The surface this binder covered on bacterial tryptophan–tRNA ligase was mostly one helix, with leucines set among polar and acidic side chains, plus the loop and strand that followed it. The 67-residue minibinder met it with a four-stranded sheet. Every structure and outcome here was computed, and no binding was measured.

Target: MNSETVKKRIMSGMRPTGKLHLGHYFGVLTNWVALQSEYECFFSIADLHALTTKFNCTENLAQDVTDVALDWLSCGIDPQTSTIYLQSLVPETAELHLYLSMITPQNWVERDPTLKDMAKMLRGGEVCENIGTAKDKELSYGLFGYPVLQTADIMSFNAELVPVGKDQVAHLEIARDIIRRFNHIYGSNFNEPKEKLTKTPLLKGLDGQKMGKSYGNDIKI

Starting binder: MEREIKEKADGEILAKFHYISPYDGDIIFLVIFRNKKGKLKALAIEFDKKGKEKRYEIRKLPDRYNR

Here is the predicted structure of the unmutated complex.
Amino acid sequence: MNSETVKKRIMSGMRPTGKLHLGHYFGVLTNWVALQSEYECFFSIADLHALTTKFNCTENLAQDVTDVALDWLSCGIDPQTSTIYLQSLVPETAELHLYLSMITPQNWVERDPTLKDMAKMLRGGEVCENIGTAKDKELSYGLFGYPVLQTADIMSFNAELVPVGKDQVAHLEIARDIIRRFNHIYGSNFNEPKEKLTKTPLLKGLDGQKMGKSYGNDIKI
Amino acid sequence: MEREIKEKADGEILAKFHYISPYDGDIIFLVIFRNKKGKLKALAIEFDKKGKEKRYEIRKLPDRYNR
């Protein structure tokens, strides 16, 4: 193909949390492999996202990063046509996260279904008043900012598309709101990412309650 | 470190990437190579901060992409 053809940028990622059951990996990775022929793909090994929930379980993280990279290559992610990167080694992501955190209203973050689901998962599915909000006393600052970190990831490569299932479309609108606000305040021109709707793989959930969702080791955008 | 990599990646090296782990300071190489039987493989090999080999793993890769 002509190297001068400009492909749209698409970004996705996965937290490096060790080996997971194969259905989860195949569902996500099958979709990623297919994207490589049409898009300029950026695939994040999202170790900073992993730290937002597993900051105190880091002894295997270095090996988990290596294992994830090998898994992706083994499934058909081609590093000569796609970019594979370790999130923590792209310092612009952390810098953007901080800038975005200065301008993002708390109530925008609280509306993100990803944040609420993560807060519930850390508590074994328990629901309490104020779960996932600024009043949630068990919620770390870093986890509260999870939607902002996801937005910084997208902005780091100025992605035009993010692959999501239908149940994640509202989540990406929050990212667009944050980017739109950043562009307005600072006069910048980052893309507001659009959904690339993907088929939701048929997976058995960890507890069987949320069919068609993958939350364990998935990267949330 | 090049000697150990060439020893393990027996064949034609097609791509070589490295990074320094932010968690333990180890130096990790990921090497895509085609072995003498024509099979596409990935080598992950880890060295400590002084360049001493710690461990390695080789995995089979698909010979075609974009299935």

At the start, binder Y19 and Y23 hydrogen-bonded to target T66 and D47, respectively. Binder A44, E57 and R59 gathered around target L70, with R59 also forming a salt bridge to target D71. Binder I32 and L61 covered target L73.

The first variant, I32F with K60R, lowered predicted affinity. Binder I32, on strand 2, had rested against target L73, while binder K60 only grazed target S74. The variant could not be placed reliably on the target. Phenylalanine may have been too bulky, but neither substitution was tested alone.

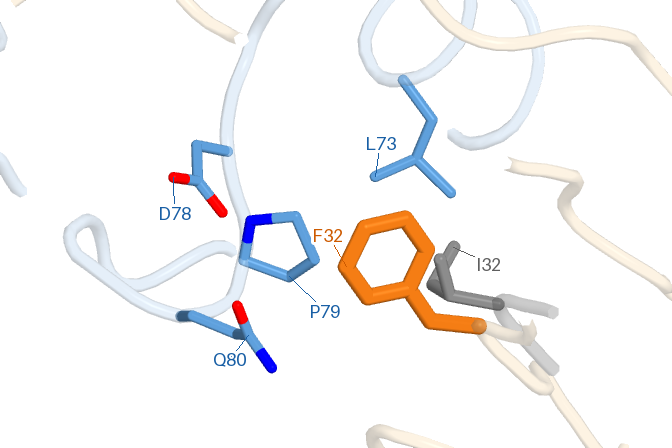
I32F near target L73, D78, P79 and Q80, with the old side chain gray, the new one orange and target residues blue. Each close-up shows one of several predicted models, with close polar atoms joined by dashes; the text counts only contacts that most of the models share.

I28V with L61Y brought a predicted improvement over the starting design. Binder position 28 brushed target T66 either way. The loop tyrosine kept leucine's contact with target L73 and added a hydrogen bond to the backbone of target I77, plausibly anchoring the loop. Binder L30 and A42 also closed onto target L73, although binder Y65 lost target G76 and D78. Both substitutions were carried forward.

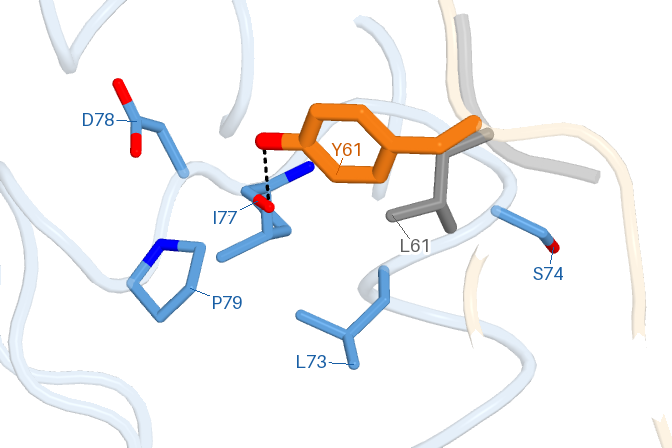
L61Y beside target L73, S74 and I77.

The model suggested that A42R with R55F left affinity far lower than before. Binder A42 had sat against target L73, and binder R55 had formed a salt bridge with target D67. No reliable binding arrangement emerged. A long, charged side chain beside a leucine, the loss of the charge facing an aspartate, or both could have been responsible.

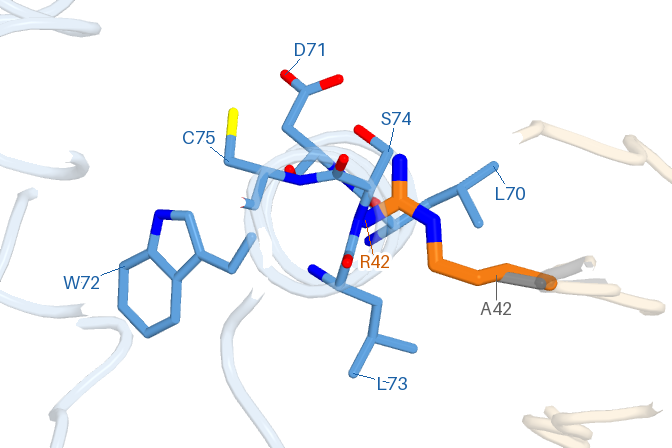
A42R laid onto the earlier design's pose, near target L70, L73 and S74.

Applied to the best design so far, L14F, A15H and D63P were predicted to be roughly binding-neutral and were not kept. On strand 1, histidine touched target Q80 just as alanine had. Binder position 14 lost only a glancing contact with that glutamine, and position 63 made no lasting contact in either form.

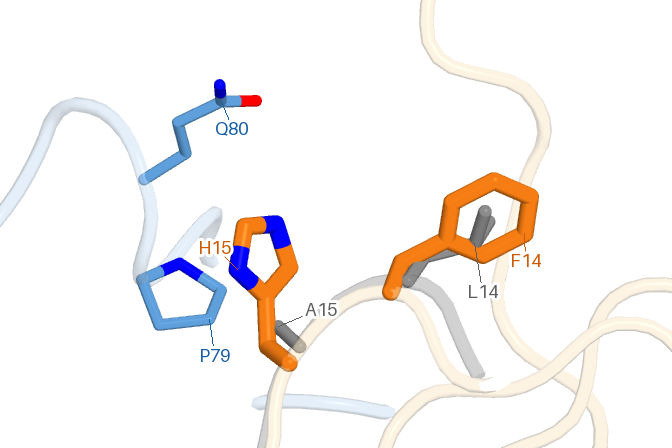
A15H and L14F near target P79 and Q80.

The variant with A15Y, P22V and E57Y was predicted to be a far worse binder than the best design so far. Binder A15 had touched target Q80, binder P22 target L86 and L89, and binder E57 target L70. With no dependable placement for the variant, the contacts could not explain the loss.

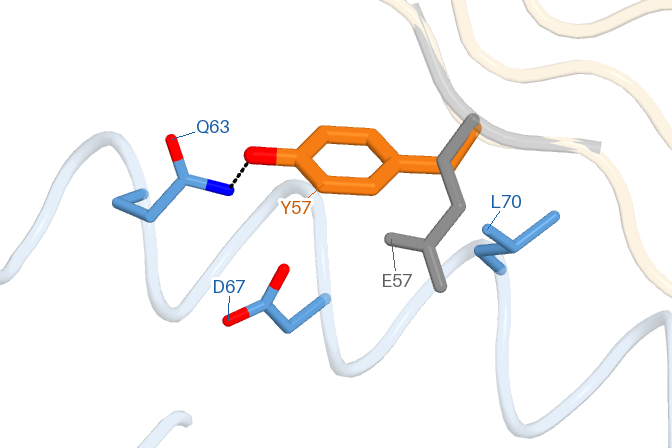
E57Y near target Q63, D67 and L70.

Together, V28I, L30Y and E46F decreased the binder's computed affinity. Position 28 slipped out of contact, while Y30 extended leucine's reach from target A69 and L73 to T66 and L70. Binder F46 still touched target T66 but could not replace glutamate's hydrogen bond to it. Binder Y19 also lost its bond to that threonine, and R55 its salt bridge. The extra packing apparently did not repay these polar losses.

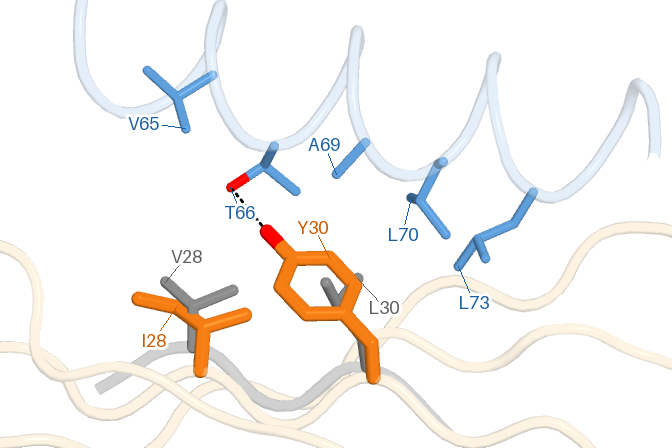
L30Y and V28I facing target T66, A69, L70 and L73.

F17W, R55L and R64V produced a steep decline in predicted affinity. Where phenylalanine had touched target P79, tryptophan also reached L73 and I84, hydrogen-bonding to the latter's backbone. But replacing the arginines removed the salt bridge to target D67 and a hydrogen bond to the backbone of target G76. The binder also sat differently, so tryptophan's new contacts may not have been available in the earlier arrangement.

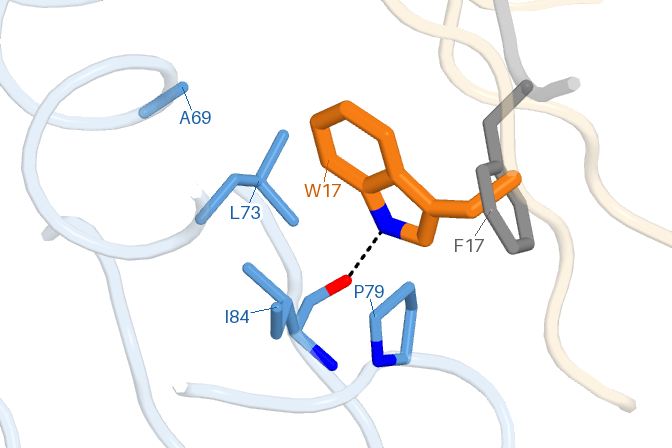
F17W among target A69, L73, P79 and I84.

R55K, R59K and Y61L left modelled affinity lower than before. Binder K55 hydrogen-bonded to target Q63 but lacked arginine's bridge to target D67. Binder K59 kept the bridge to target D71, though near the like charge of target K19. Restoring leucine removed the hydrogen bond to target I77, and binder L30 and A42 withdrew from target L73 as binder Y65 regained its loop contacts. That reversal hinted that tyrosine had driven the earlier repacking.

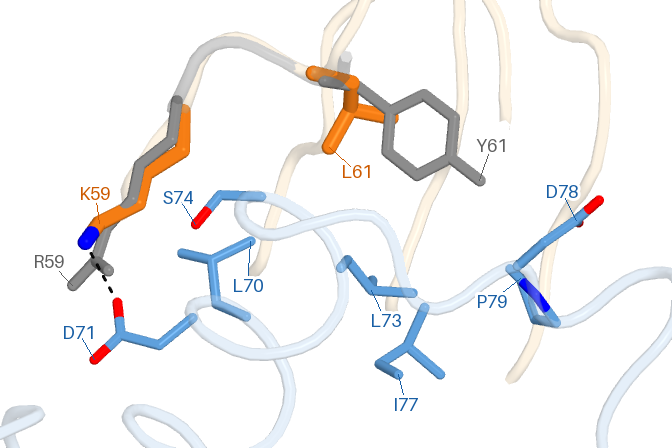
R59K and Y61L near target L70, D71, L73, S74 and I77.

Applied to the best design so far, L30F with P62A was predicted to disfavor binding. Phenylalanine added contact with target T66. Proline had lain against target S74, C75 and G76, whereas alanine touched C75 and made backbone hydrogen bonds to its neighbors. Binder R55 lost target Q63 and D67, suggesting a cost farther along the helix.

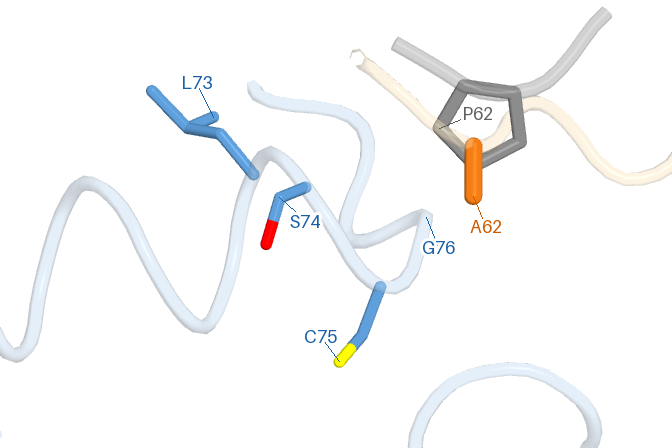
P62A beside target L73, S74, C75 and G76.

The variant pairing P62A with D63P was computed to bind far more weakly than the best design so far. Alanine traded proline's packing for a backbone hydrogen bond to target S74, and the new proline merely skimmed target G76. Binder Y61 lost its hydrogen bond, R55 its salt bridge and L30 its contact with target L73. Proline restricts the backbone, so moving it may have reshaped the loop.

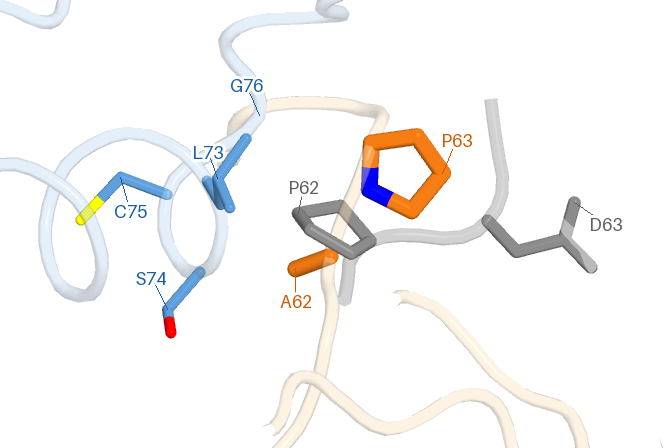
P62A and D63P beside target L73, S74, C75 and G76.

K6R, E53L and R59K increased the binder's predicted affinity, and all were carried forward. Neither position 6, in the binder's helix, nor position 53, in a loop, engaged the target before or after. Lysine, like arginine, touched target L70 and S74 and bridged to target D71. These contacts did not explain the gain.

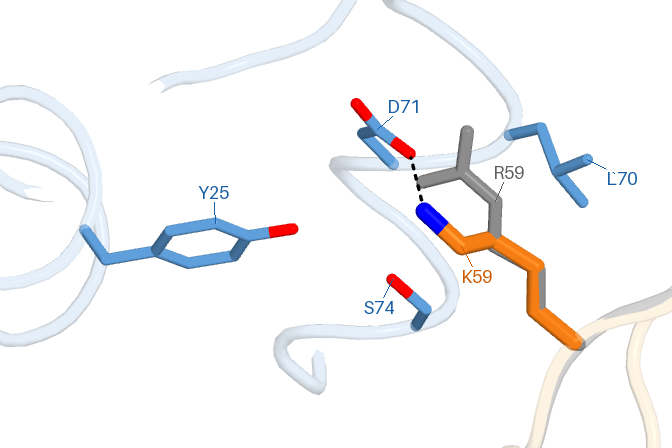
R59K near target Y25, L70, D71 and S74.

E57Q with K59E gave a large predicted decline from this new best design. Glutamine replaced an acid near target D67 with a hydrogen bond to it, but gave up a salt bridge to target K19. Glutamate at binder position 59 lost target S74 and the bridge to D71, and binder E46 lost its hydrogen bond. Reversing a charge opposite an aspartate was a likely cause, though it was not isolated.

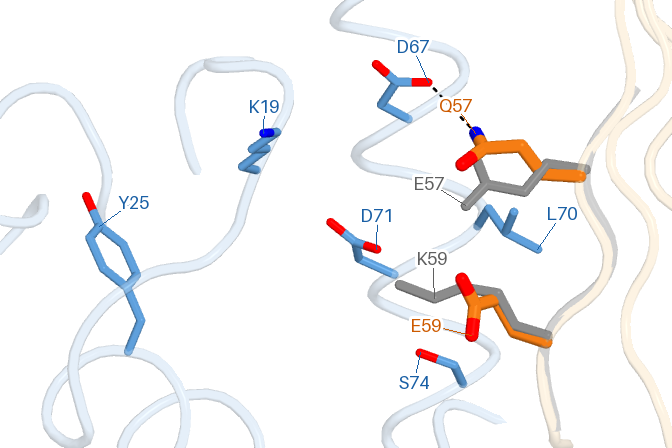
E57Q and K59E near target K19, D67, L70 and D71.

The model suggested that F29W with R67N left affinity about where it was, and neither was kept. Binder position 29, on strand 2, and position 67, at the chain's end, made no sustained target contact before or after, which probably explained the indifference.

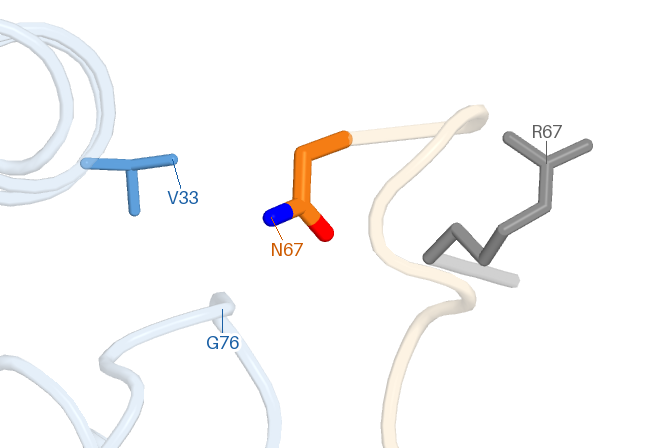
R67N with target V33 and G76, the old binder laid onto the new pose.

Added to the best design so far, L30F, D48T and P62A disfavored binding in the prediction. Phenylalanine spread across target T66, A69, L70 and L73, and binder F17 gained target L73, while binder position 48 stayed out of contact. Alanine only brushed target S74 and G76, where proline had fitted closely. Once again, broader contact at binder position 30 did not yield a better design.

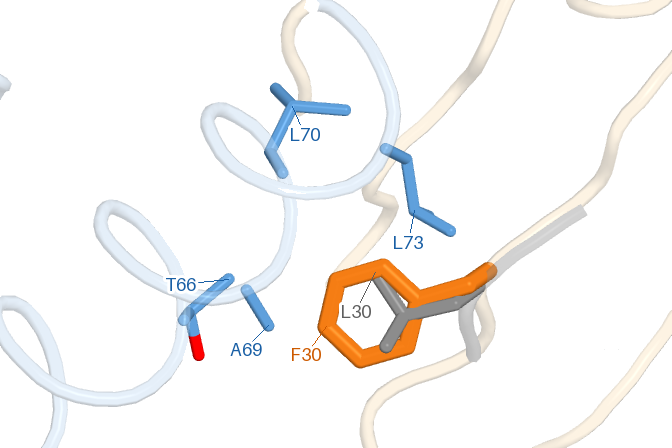
L30F facing target T66, A69, L70 and L73.

The variant with A15H, P62A and D63P was a worse predicted binder than the best design so far. Histidine touched target P79 instead of Q80, and both new loop residues made only faint contact around target G76. Since A15H and D63P had appeared in a neutral variant, losing the binder's P62 seemed the likeliest cause.

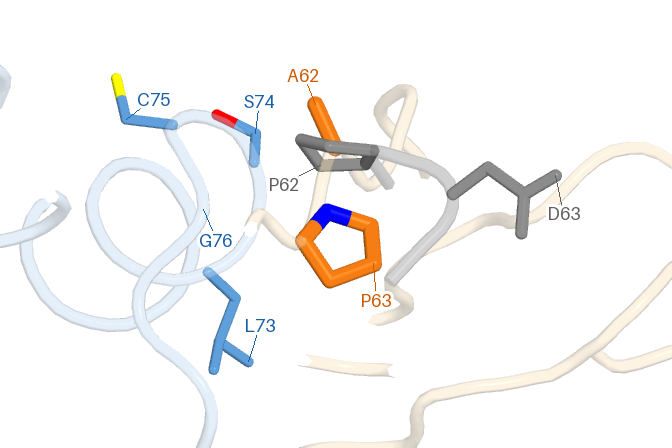
P62A and D63P near target L73, S74, C75 and G76.

The best design overall carried K6R, I28V, E53L, R59K and L61Y. It was predicted to bind far better than the start, with a confidently modelled interface.

Final binder: MEREIREKADGEILAKFHYISPYDGDIVFLVIFRNKKGKLKALAIEFDKKGKLKRYEIKKYPDRYNR

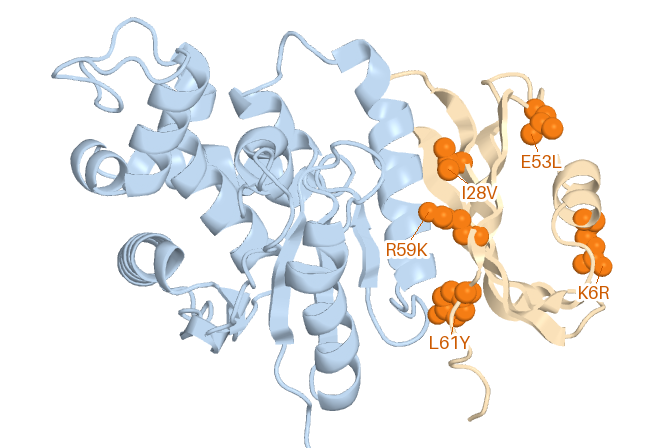
The final complex, with the target pale blue, the binder pale orange and side chains that differ from the start as orange spheres.

The predictions favored a compact hydrophobic center, with binder L30, A42 and A44 over target A69, L70 and L73. On one side, binder Y19, Y23 and E46 supplied hydrogen bonds to target T66 and D47, and binder P22 covered target L86 and L89. On the other, the preferred binder loop had a tyrosine at 61, able both to pack and to bond to the target backbone, followed by proline at 62. The target's D67 and D71 were best met by positive charges: arginine at binder position 55, and lysine or arginine at 59.

The predictions disfavored variants that enlarged binder positions 30, 32 or 42, replaced R55, E57 or P62, or put an acid at 59. Those substitutions always came with others, so their individual costs remained inferences. Overall, the predictions favored preserving salt bridges and hydrogen bonds over adding bulk to touch more of the target.